# Reshaping a minibinder for an archaeal response regulator

The starting design is an 81-residue minibinder that rests two helices and a loop against its target, a response regulator from a Candidatus Woesearchaeota archaeon.

Target sequence: MDTKNQKKKVMVVDDEYAIRELIALTLEQEYDVIKAESGQDALNKIQNALNKINSAPDLIILDIMMPNMDGYQVCRLLKTNKETKMIPIIMLTAKHQNEDVRKAVDVEADEYITKPFEPEMLRKRVGAYFQLNTKIERRVFKYSKSIHYVKGRNENLLNYNH

Starting binder: SPTKEELEAVAEEQYREVKEAYGDNVLDEDGYLIDDPDLVPDGQETPADFLIRRMRRLAFMGYTDDELDFILDRVVELLRQ

Computed backbone of the complex, before any changes:
Amino acid sequence: MDTKNQKKKVMVVDDEYAIRELIALTLEQEYDVIKAESGQDALNKIQNALNKINSAPDLIILDIMMPNMDGYQVCRLLKTNKETKMIPIIMLTAKHQNEDVRKAVDVEADEYITKPFEPEMLRKRVGAYFQLNTKIERRVFKYSKSIHYVKGRNENLLNYNH
Amino acid sequence: SPTKEELEAVAEEQYREVKEAYGDNVLDEDGYLIDDPDLVPDGQETPADFLIRRMRRLAFMGYTDDELDFILDRVVELLRQ
């Protein structure tokens, strides 16, 4: 089996069924979509994926407003765990508010998309993210010794060299 | 399109953020960004990874490749002073 043709894995975390399914439908032609209906469900699925070879998501799309465990809590937990901190997180935010931006910065989310969003725009942003991430890593690593691979080249979170 | 002065202000912000996070431990003794996870405490991303995240946010905000190059070059210049 040729492993260099594996689809990128994108996890979608949203408690609203209609939004979760819309995002999944938008992305499933190009990506392996992992759906989670809550913050806890997402954490459980990520933990299970870390126990399996090549199963962890390459990108997480994370809604902020969820009952019980909101997206800020999920992001904080993922970014403080060494096994998951390098997984990029795009947060889905309500309209631009200074408090929302400050909280997102405090939890070190990677990117933000403001709701409401057009599904095609989301698809293009996710694709551009994967392409852009590779360019950004190359740009920064010009100023480093780069002993090992740039993370954006490795499409599997668990496949990093050290 | 942002002016050079605006790009310099963005670079100074990135410089302040990385200095706040890492102090004097952003560059190695040869003046290169630290990118080896063994050279930072467990659970802490490297300065290179930190700057990758910052540059990604700027790219998402719409800065062009040339503008990102300018910003990063200026950040490294400030770090090397």

The binder's helix 2 lies along the target's hydrophobic Ile136, Val140 and Phe141, extending arginines toward an acidic patch. Helix 3 meets target Lys135, Arg139 and Tyr143, while an acidic loop reaches target Lys145. All structures and outcomes here are computed, and none is a laboratory measurement.

Each variant is made from the best design so far and compared with it. Replacements are always in the binder, and their contact partners in the target.

## D38T + R53N + F60T

Arg53 forms a salt bridge with target Glu108, Phe60 leans on Glu111, and Asp38 has no steady partner. What happens when all three become small, neutral and polar?

Prediction: The variant underperforms in silico. It cannot be placed reliably on the target, perhaps for want of the salt bridge or the aromatic surface.

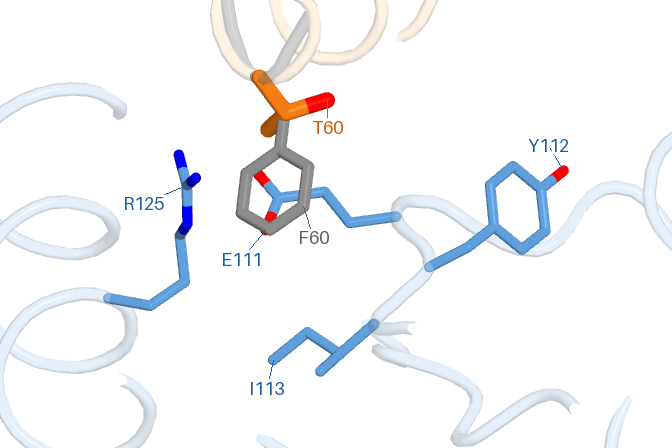
F60T overlaid on the earlier pose near target Glu111 and Tyr112, with the old side chain gray, the new one orange and target residues blue. Here and below, any dashes link polar atoms that lie close in one sampled model; only those that persist from model to model count as bonds in the text.

## R53H + R56D

Arg53 pairs with target Glu108. Arg56 pairs with Asp110, hydrogen-bonds to Asn133 and touches Tyr129 and Ile136. How do histidine and aspartate compare?

Prediction: The predicted effect is negative, and no dependable binding mode emerges. Removing two positive charges and adding a negative one probably suits this acidic patch poorly.

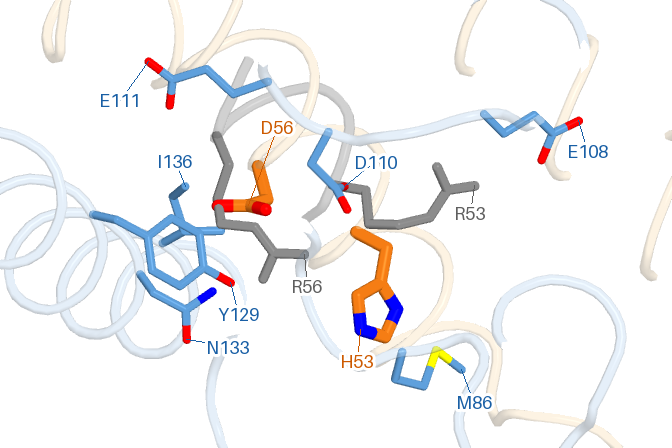
R53H and R56D near target Glu108, Asp110 and Asn133.

## I52W + M55F

Ile52 sits against target Glu137, Val140 and Phe141, and Met55 against Ile136. What do aromatic rings do here?

Prediction: The pair is predicted to diminish binding. The binder's position becomes uncertain, possibly because the rings are too bulky to fit between the helices.

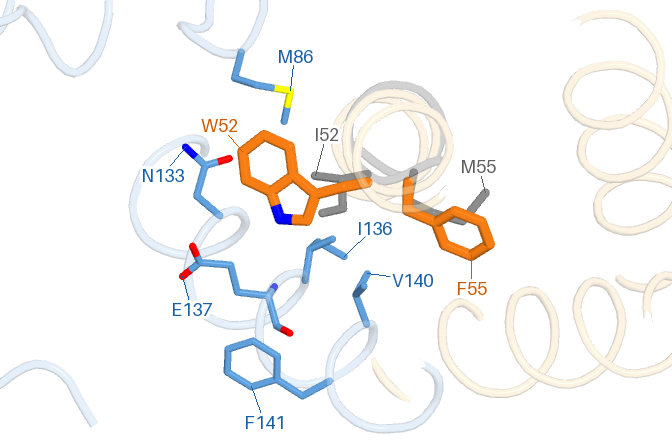
I52W and M55F beside target Ile136, Val140 and Phe141.

## Y32D + D35F + R57D

Tyr32 lies along target Tyr143 to Lys145. Asp35 touches Phe141 and hydrogen-bonds to Ser144 and the Ser146 backbone, while Arg57 bonds to the Ala109 backbone. How does redistributing rings and charges play out?

Prediction: This combination underperforms in silico, without a settled arrangement. Phenylalanine cannot supply aspartate's side-chain hydrogen bonds, and the new Asp57 may be repelled by the target's acidic patch.

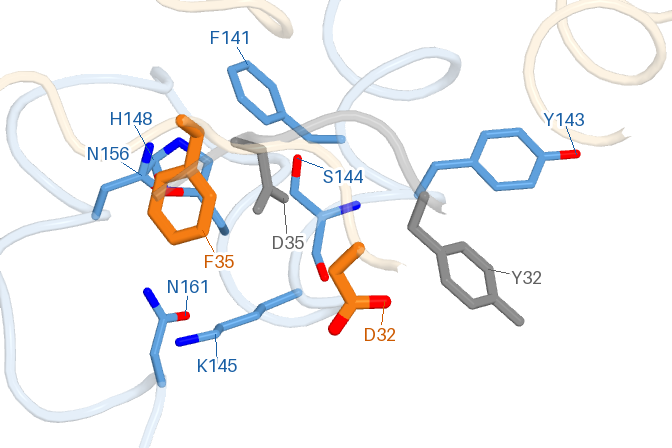
Y32D and D35F near target Phe141, Ser144 and Lys145.

## E45A + R56K

Glu45 only grazes target Lys85 and Met86, whereas Arg56 engages Asp110 and Asn133. What follows from trimming the first and keeping the second positive?

Prediction: The predicted effect is negative. No reliable complex emerges, which suggests that charge alone may be insufficient at position 56, although E45A could contribute.

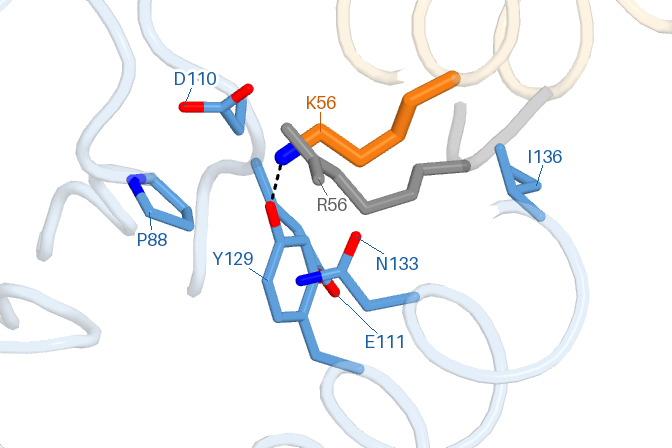
R56K among target Asp110, Tyr129 and Asn133.

## G43E + A48Y + I52R

Gly43 brushes target Lys82, and Ala48 skims Val140 and Phe141, where Ile52 also rests. How do three larger side chains fare?

Prediction: Together they are predicted to diminish binding. Their contacts are uncertain, but crowding or a charge against the hydrophobic patch could be responsible.

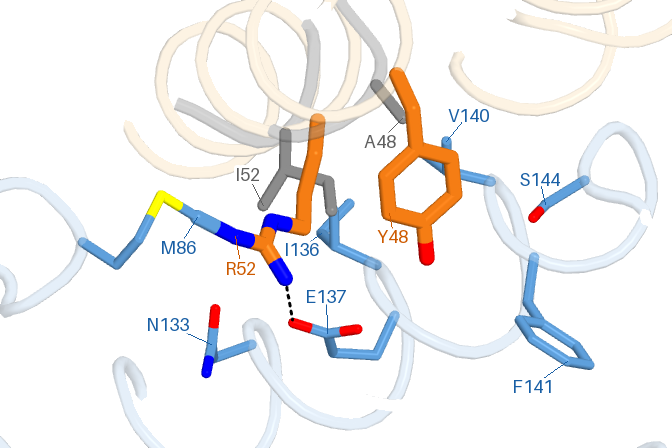
A48Y and I52R facing target Glu137, Val140 and Phe141.

## R56Q

Arg56 combines a salt bridge to target Asp110 with a hydrogen bond to Asn133. Can neutral glutamine stand in?

Prediction: Glutamine underperforms in silico, leaving no trustworthy placement. All three substitutes tried here are consistent with a need for arginine's long reach and charged, multiply hydrogen-bonding tip. The starting design remains the best so far.

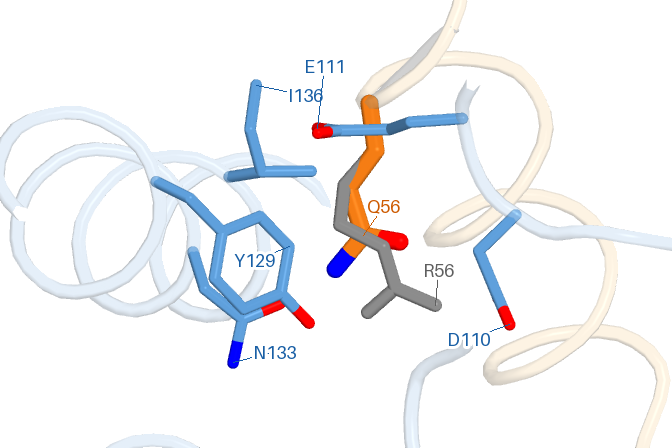
R56Q overlaid on the earlier pose near target Asp110 and Asn133.

## A48P + D49E

Early in helix 2, Ala48 lightly touches target Val140 and Phe141, and Asp49 meets Met86. What do proline and a longer acid bring?

Prediction: The pair is predicted to boost binding and is carried forward. Pro48 settles against Phe141, Glu49 retains Met86, and binder Leu51 gains Val140, although Asp35 no longer nestles against Ser144. Proline may steady the helix's first turn while adding nonpolar surface.

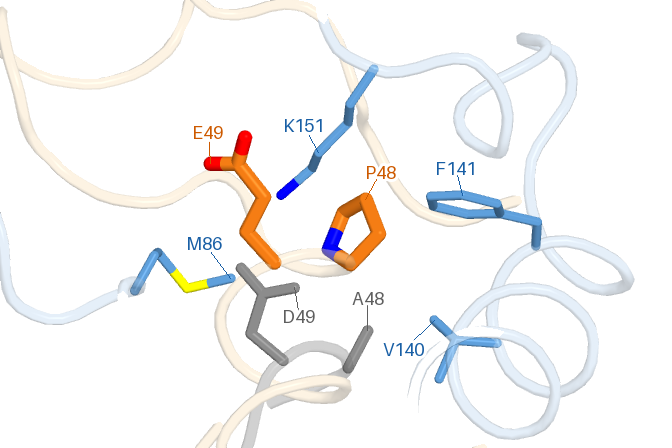
A48P and D49E beside target Met86, Val140 and Phe141.

## Y32E + E45D + D65V

Tyr32 lines target Tyr143 to Lys145, Glu45 now rests on Lys85, and Asp65 in helix 3 bridges to Lys135 and Arg139. What happens with an acid added, another shortened and a third removed?

Prediction: The predicted effect is strongly positive, and all three are kept. Glu32 touches Tyr143 and Lys145, Asp45 gains a salt bridge to Lys85, and Val65 lies against Lys135. Binder Arg56 also pairs with Glu137, and Leu68 reaches Ile136. Better charge pairing and helix packing may outweigh the lost bridges, but no single replacement can take the credit.

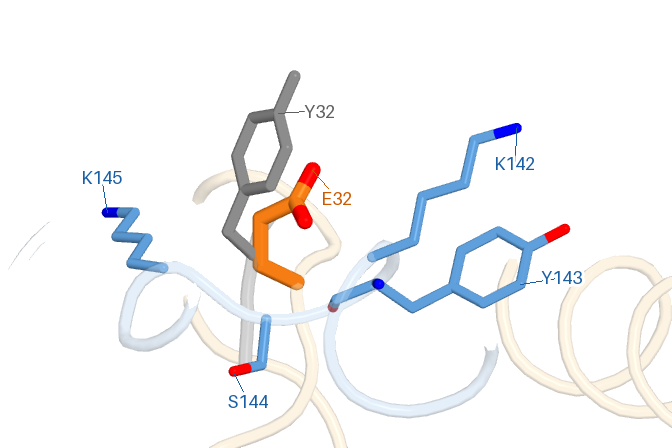
Y32E alongside target Tyr143, Ser144 and Lys145.

## P48A

Pro48 rests on target Phe141. Does returning it to alanine matter?

Prediction: The reversal is predicted to diminish binding sharply, so proline stays. Alanine still touches Phe141, but binder Glu32, Glu49 and Leu51 lose their respective contacts with Tyr143, Met86 and Val140. New contacts from binder Arg56 and Arg57 apparently cannot compensate. Proline's value probably lies in shaping the backbone and positioning its neighbors.

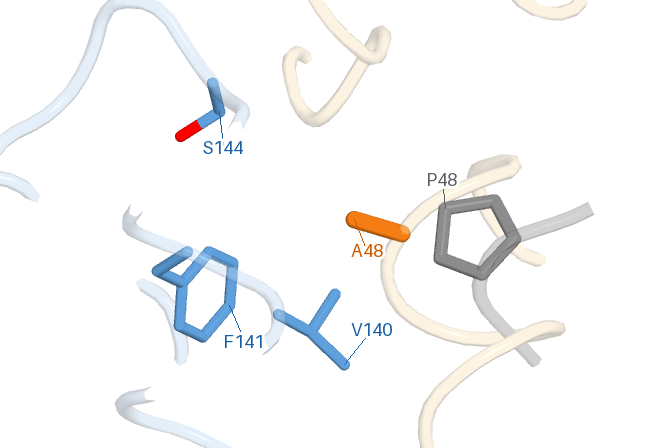
P48A near target Val140 and Phe141.

## I52Y

Ile52 is surrounded by target Met86, Ile136, Glu137, Val140 and Phe141. How does tyrosine suit this space?

Prediction: It underperforms in silico and is dropped. Tyrosine keeps those neighbors and hydrogen-bonds to Asn133, but binder Arg56 loses its bonds to Asn133 and Glu137. The larger side chain seems to gain its contact at the arginine's expense.

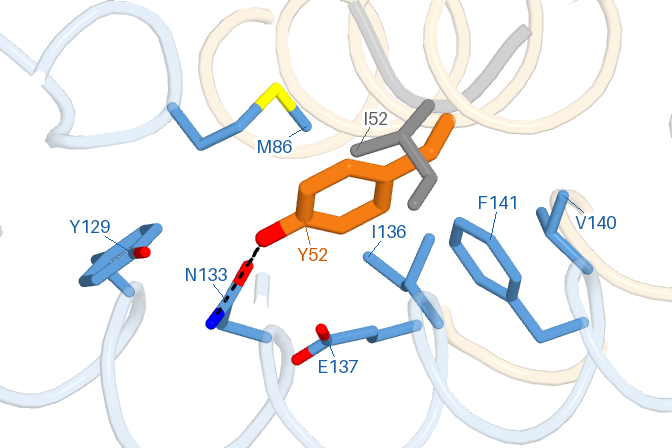
I52Y among target Met86, Asn133, Glu137 and Phe141.

## M55R

Met55 leans on target Ile136. What does a long, charged arginine do in its place?

Prediction: Arginine outperforms methionine in silico and is retained. It still touches Ile136, hydrogen-bonds to that residue's backbone and lies along Arg139. Binder Arg53 and Arg56 gain contacts too, though Ile52 loses Ile136. Arginine's flexible stem probably preserves methionine's packing while its tip adds a polar anchor.

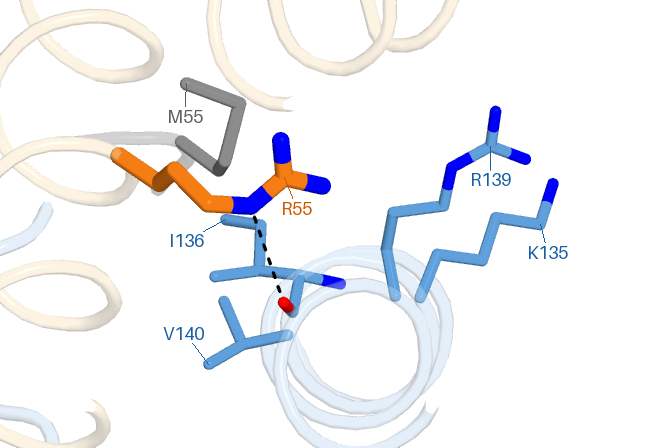
M55R beside target Ile136 and Arg139.

## E49M + A59K + F60L

Glu49 now pairs with target Lys85 and touches Met86. Ala59 grazes Leu132 and Ile136, and Phe60 covers Val105 and Asp110 to Tyr112. How do these replacements along helix 2 fare?

Prediction: The predicted effect is negative, and none is kept. Met49 retains Met86 without the salt bridge, Lys59 meets Leu132, and Leu60 touches Ala104, Val105, Glu111 and Tyr112. Binder Val65 loses Lys135. The missing charge pair or ring may outweigh gains elsewhere.

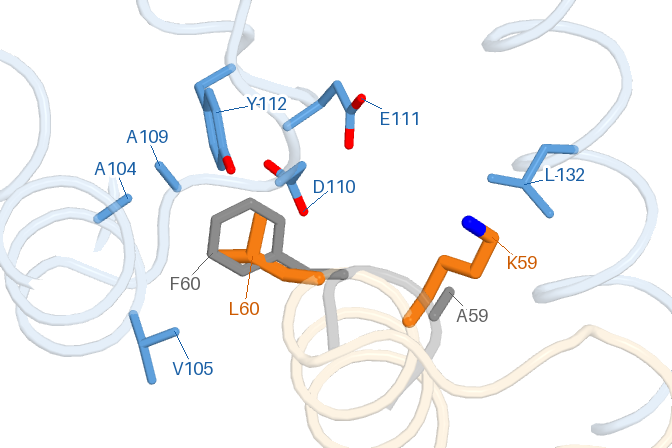
A59K and F60L near target Val105, Glu111 and Leu132.

## E49V + D73Q

Glu49 bridges to target Lys85, while Asp73 in helix 3 bridges to Arg139 and hydrogen-bonds to Tyr143. What if both become neutral?

Prediction: The variant underperforms by a wide margin in silico and is set aside. Its placement is unresolved, plausibly because separate parts of the interface lose their charge pairing at once.

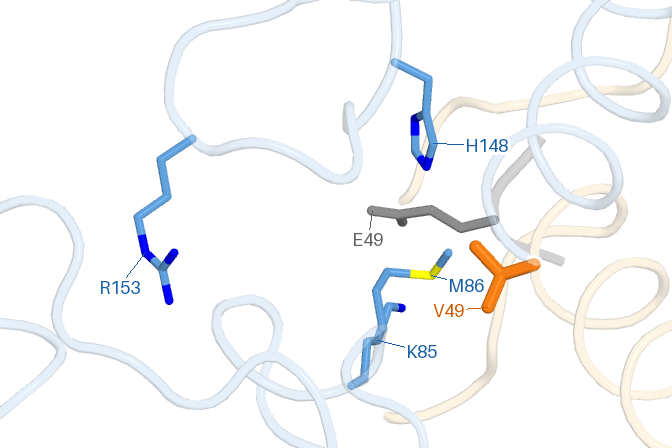
E49V near target Lys85 and Met86.

## L51P + V65E

Leu51 contacts target Val140, and Val65 contacts Lys135. What comes of another proline in helix 2 and an acid facing that lysine?

Prediction: The predicted effect is strongly negative, with no credible docked arrangement, and neither is kept. Deeper in a helix, proline tends to break backbone hydrogen bonding. That is a likely cause, although Glu65 is not tested alone.

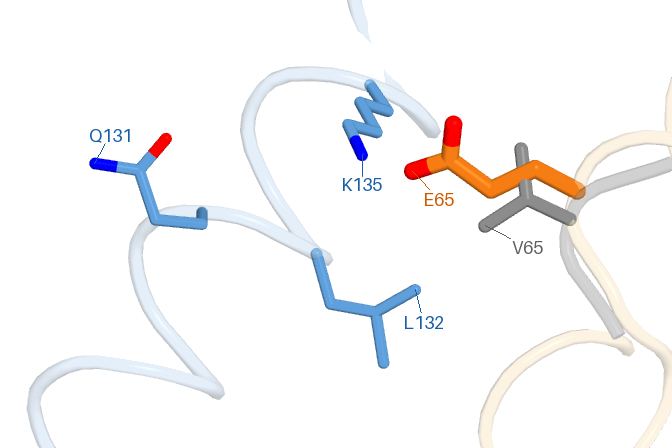
V65E overlaid on the earlier pose near target Leu132 and Lys135.

## V18I + R57F

Val18 in helix 1 has no steady target contact, and Arg57 now only brushes target Glu108. How do more hydrophobic side chains compare?

Prediction: They are predicted to boost binding, and both are carried forward. Phe57 rests on Val105, while Ile18 still lacks a target partner. The new nonpolar contact may explain the gain, though Ile18 could help within the binder.

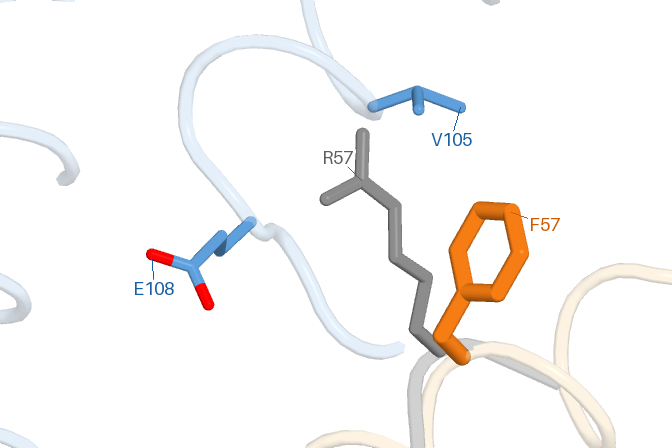
R57F beside target Val105 and Glu108.

## E32D + F60A

Glu32 touches target Lys145, and Phe60 spreads over Val101, Val105, Asp110 and Glu111. What happens when both shrink?

Prediction: The pair is predicted to diminish binding greatly and is discarded. Asp32 gains a salt bridge to Lys145, but Ala60 scarcely reaches Asp110. Losing the ring's broad coverage probably costs far more than the bridge returns.

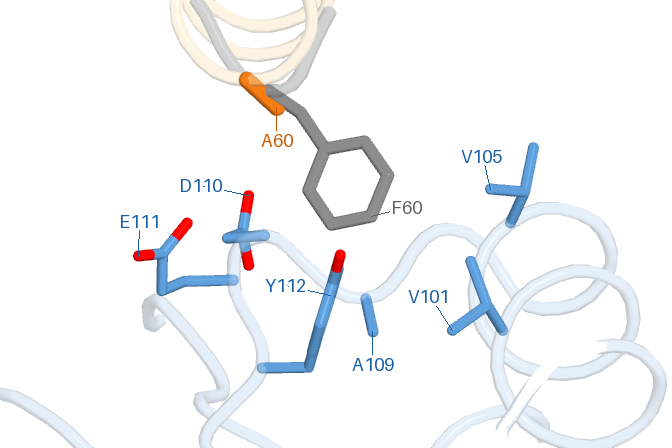
F60A facing target Val101, Val105, Asp110 and Glu111.

## What this target wants from a binder

The overall best design carries V18I + Y32E + E45D + A48P + D49E + M55R + R57F + D65V. It far outperforms the start in silico, with a confidently modelled interface.

Final binder: SPTKEELEAVAEEQYREIKEAYGDNVLDEDGELIDDPDLVPDGQDTPPEFLIRRRRFLAFMGYTVDELDFILDRVVELLRQ

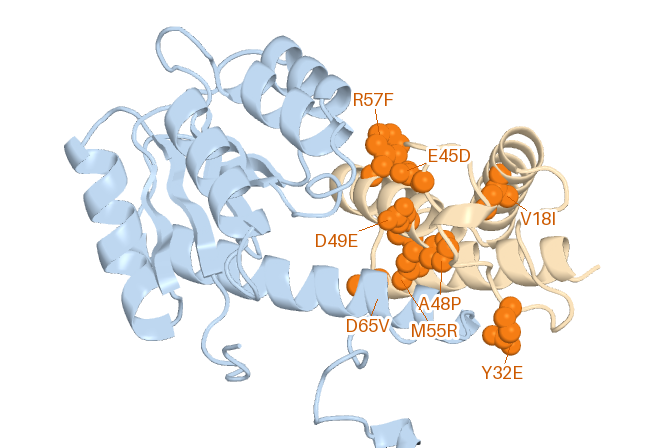
The final complex, with the target pale blue, the binder pale orange and side chains that differ from the start shown as orange spheres.

The predictions favor an interface centered on the binder's helix 2. Proline at 48 and aliphatic side chains at 51 and 52 cover target Val140 and Phe141. Arginines at 55 and 56 combine packing on target Ile136 with polar bonds, and phenylalanines at 57 and 60 cover the surface around target Val105. The evidence is clearest for Pro48, Ile52, Arg55 and Arg56, each examined through a single replacement.

Around this center, the favored designs match acids to the target's basic residues: binder Asp45 and Glu49 to Lys85, Asp69 and Asp73 to Arg139, and Asp28 and Asp30 to Lys145. Binder Leu33 pairs its backbone with target Tyr143, while Val65, Leu68, Leu72 and Val76 give helix 3 a nonpolar contact face. Several of these positions are never varied, so their roles rest on modelled contacts alone.

The predictions argue against enlarging binder position 52 or replacing Pro48 or Arg56. Less directly, because the replacements come in groups, they also disfavor shrinking Phe60, neutralizing Glu49 and Asp73, and placing proline deeper in helix 2.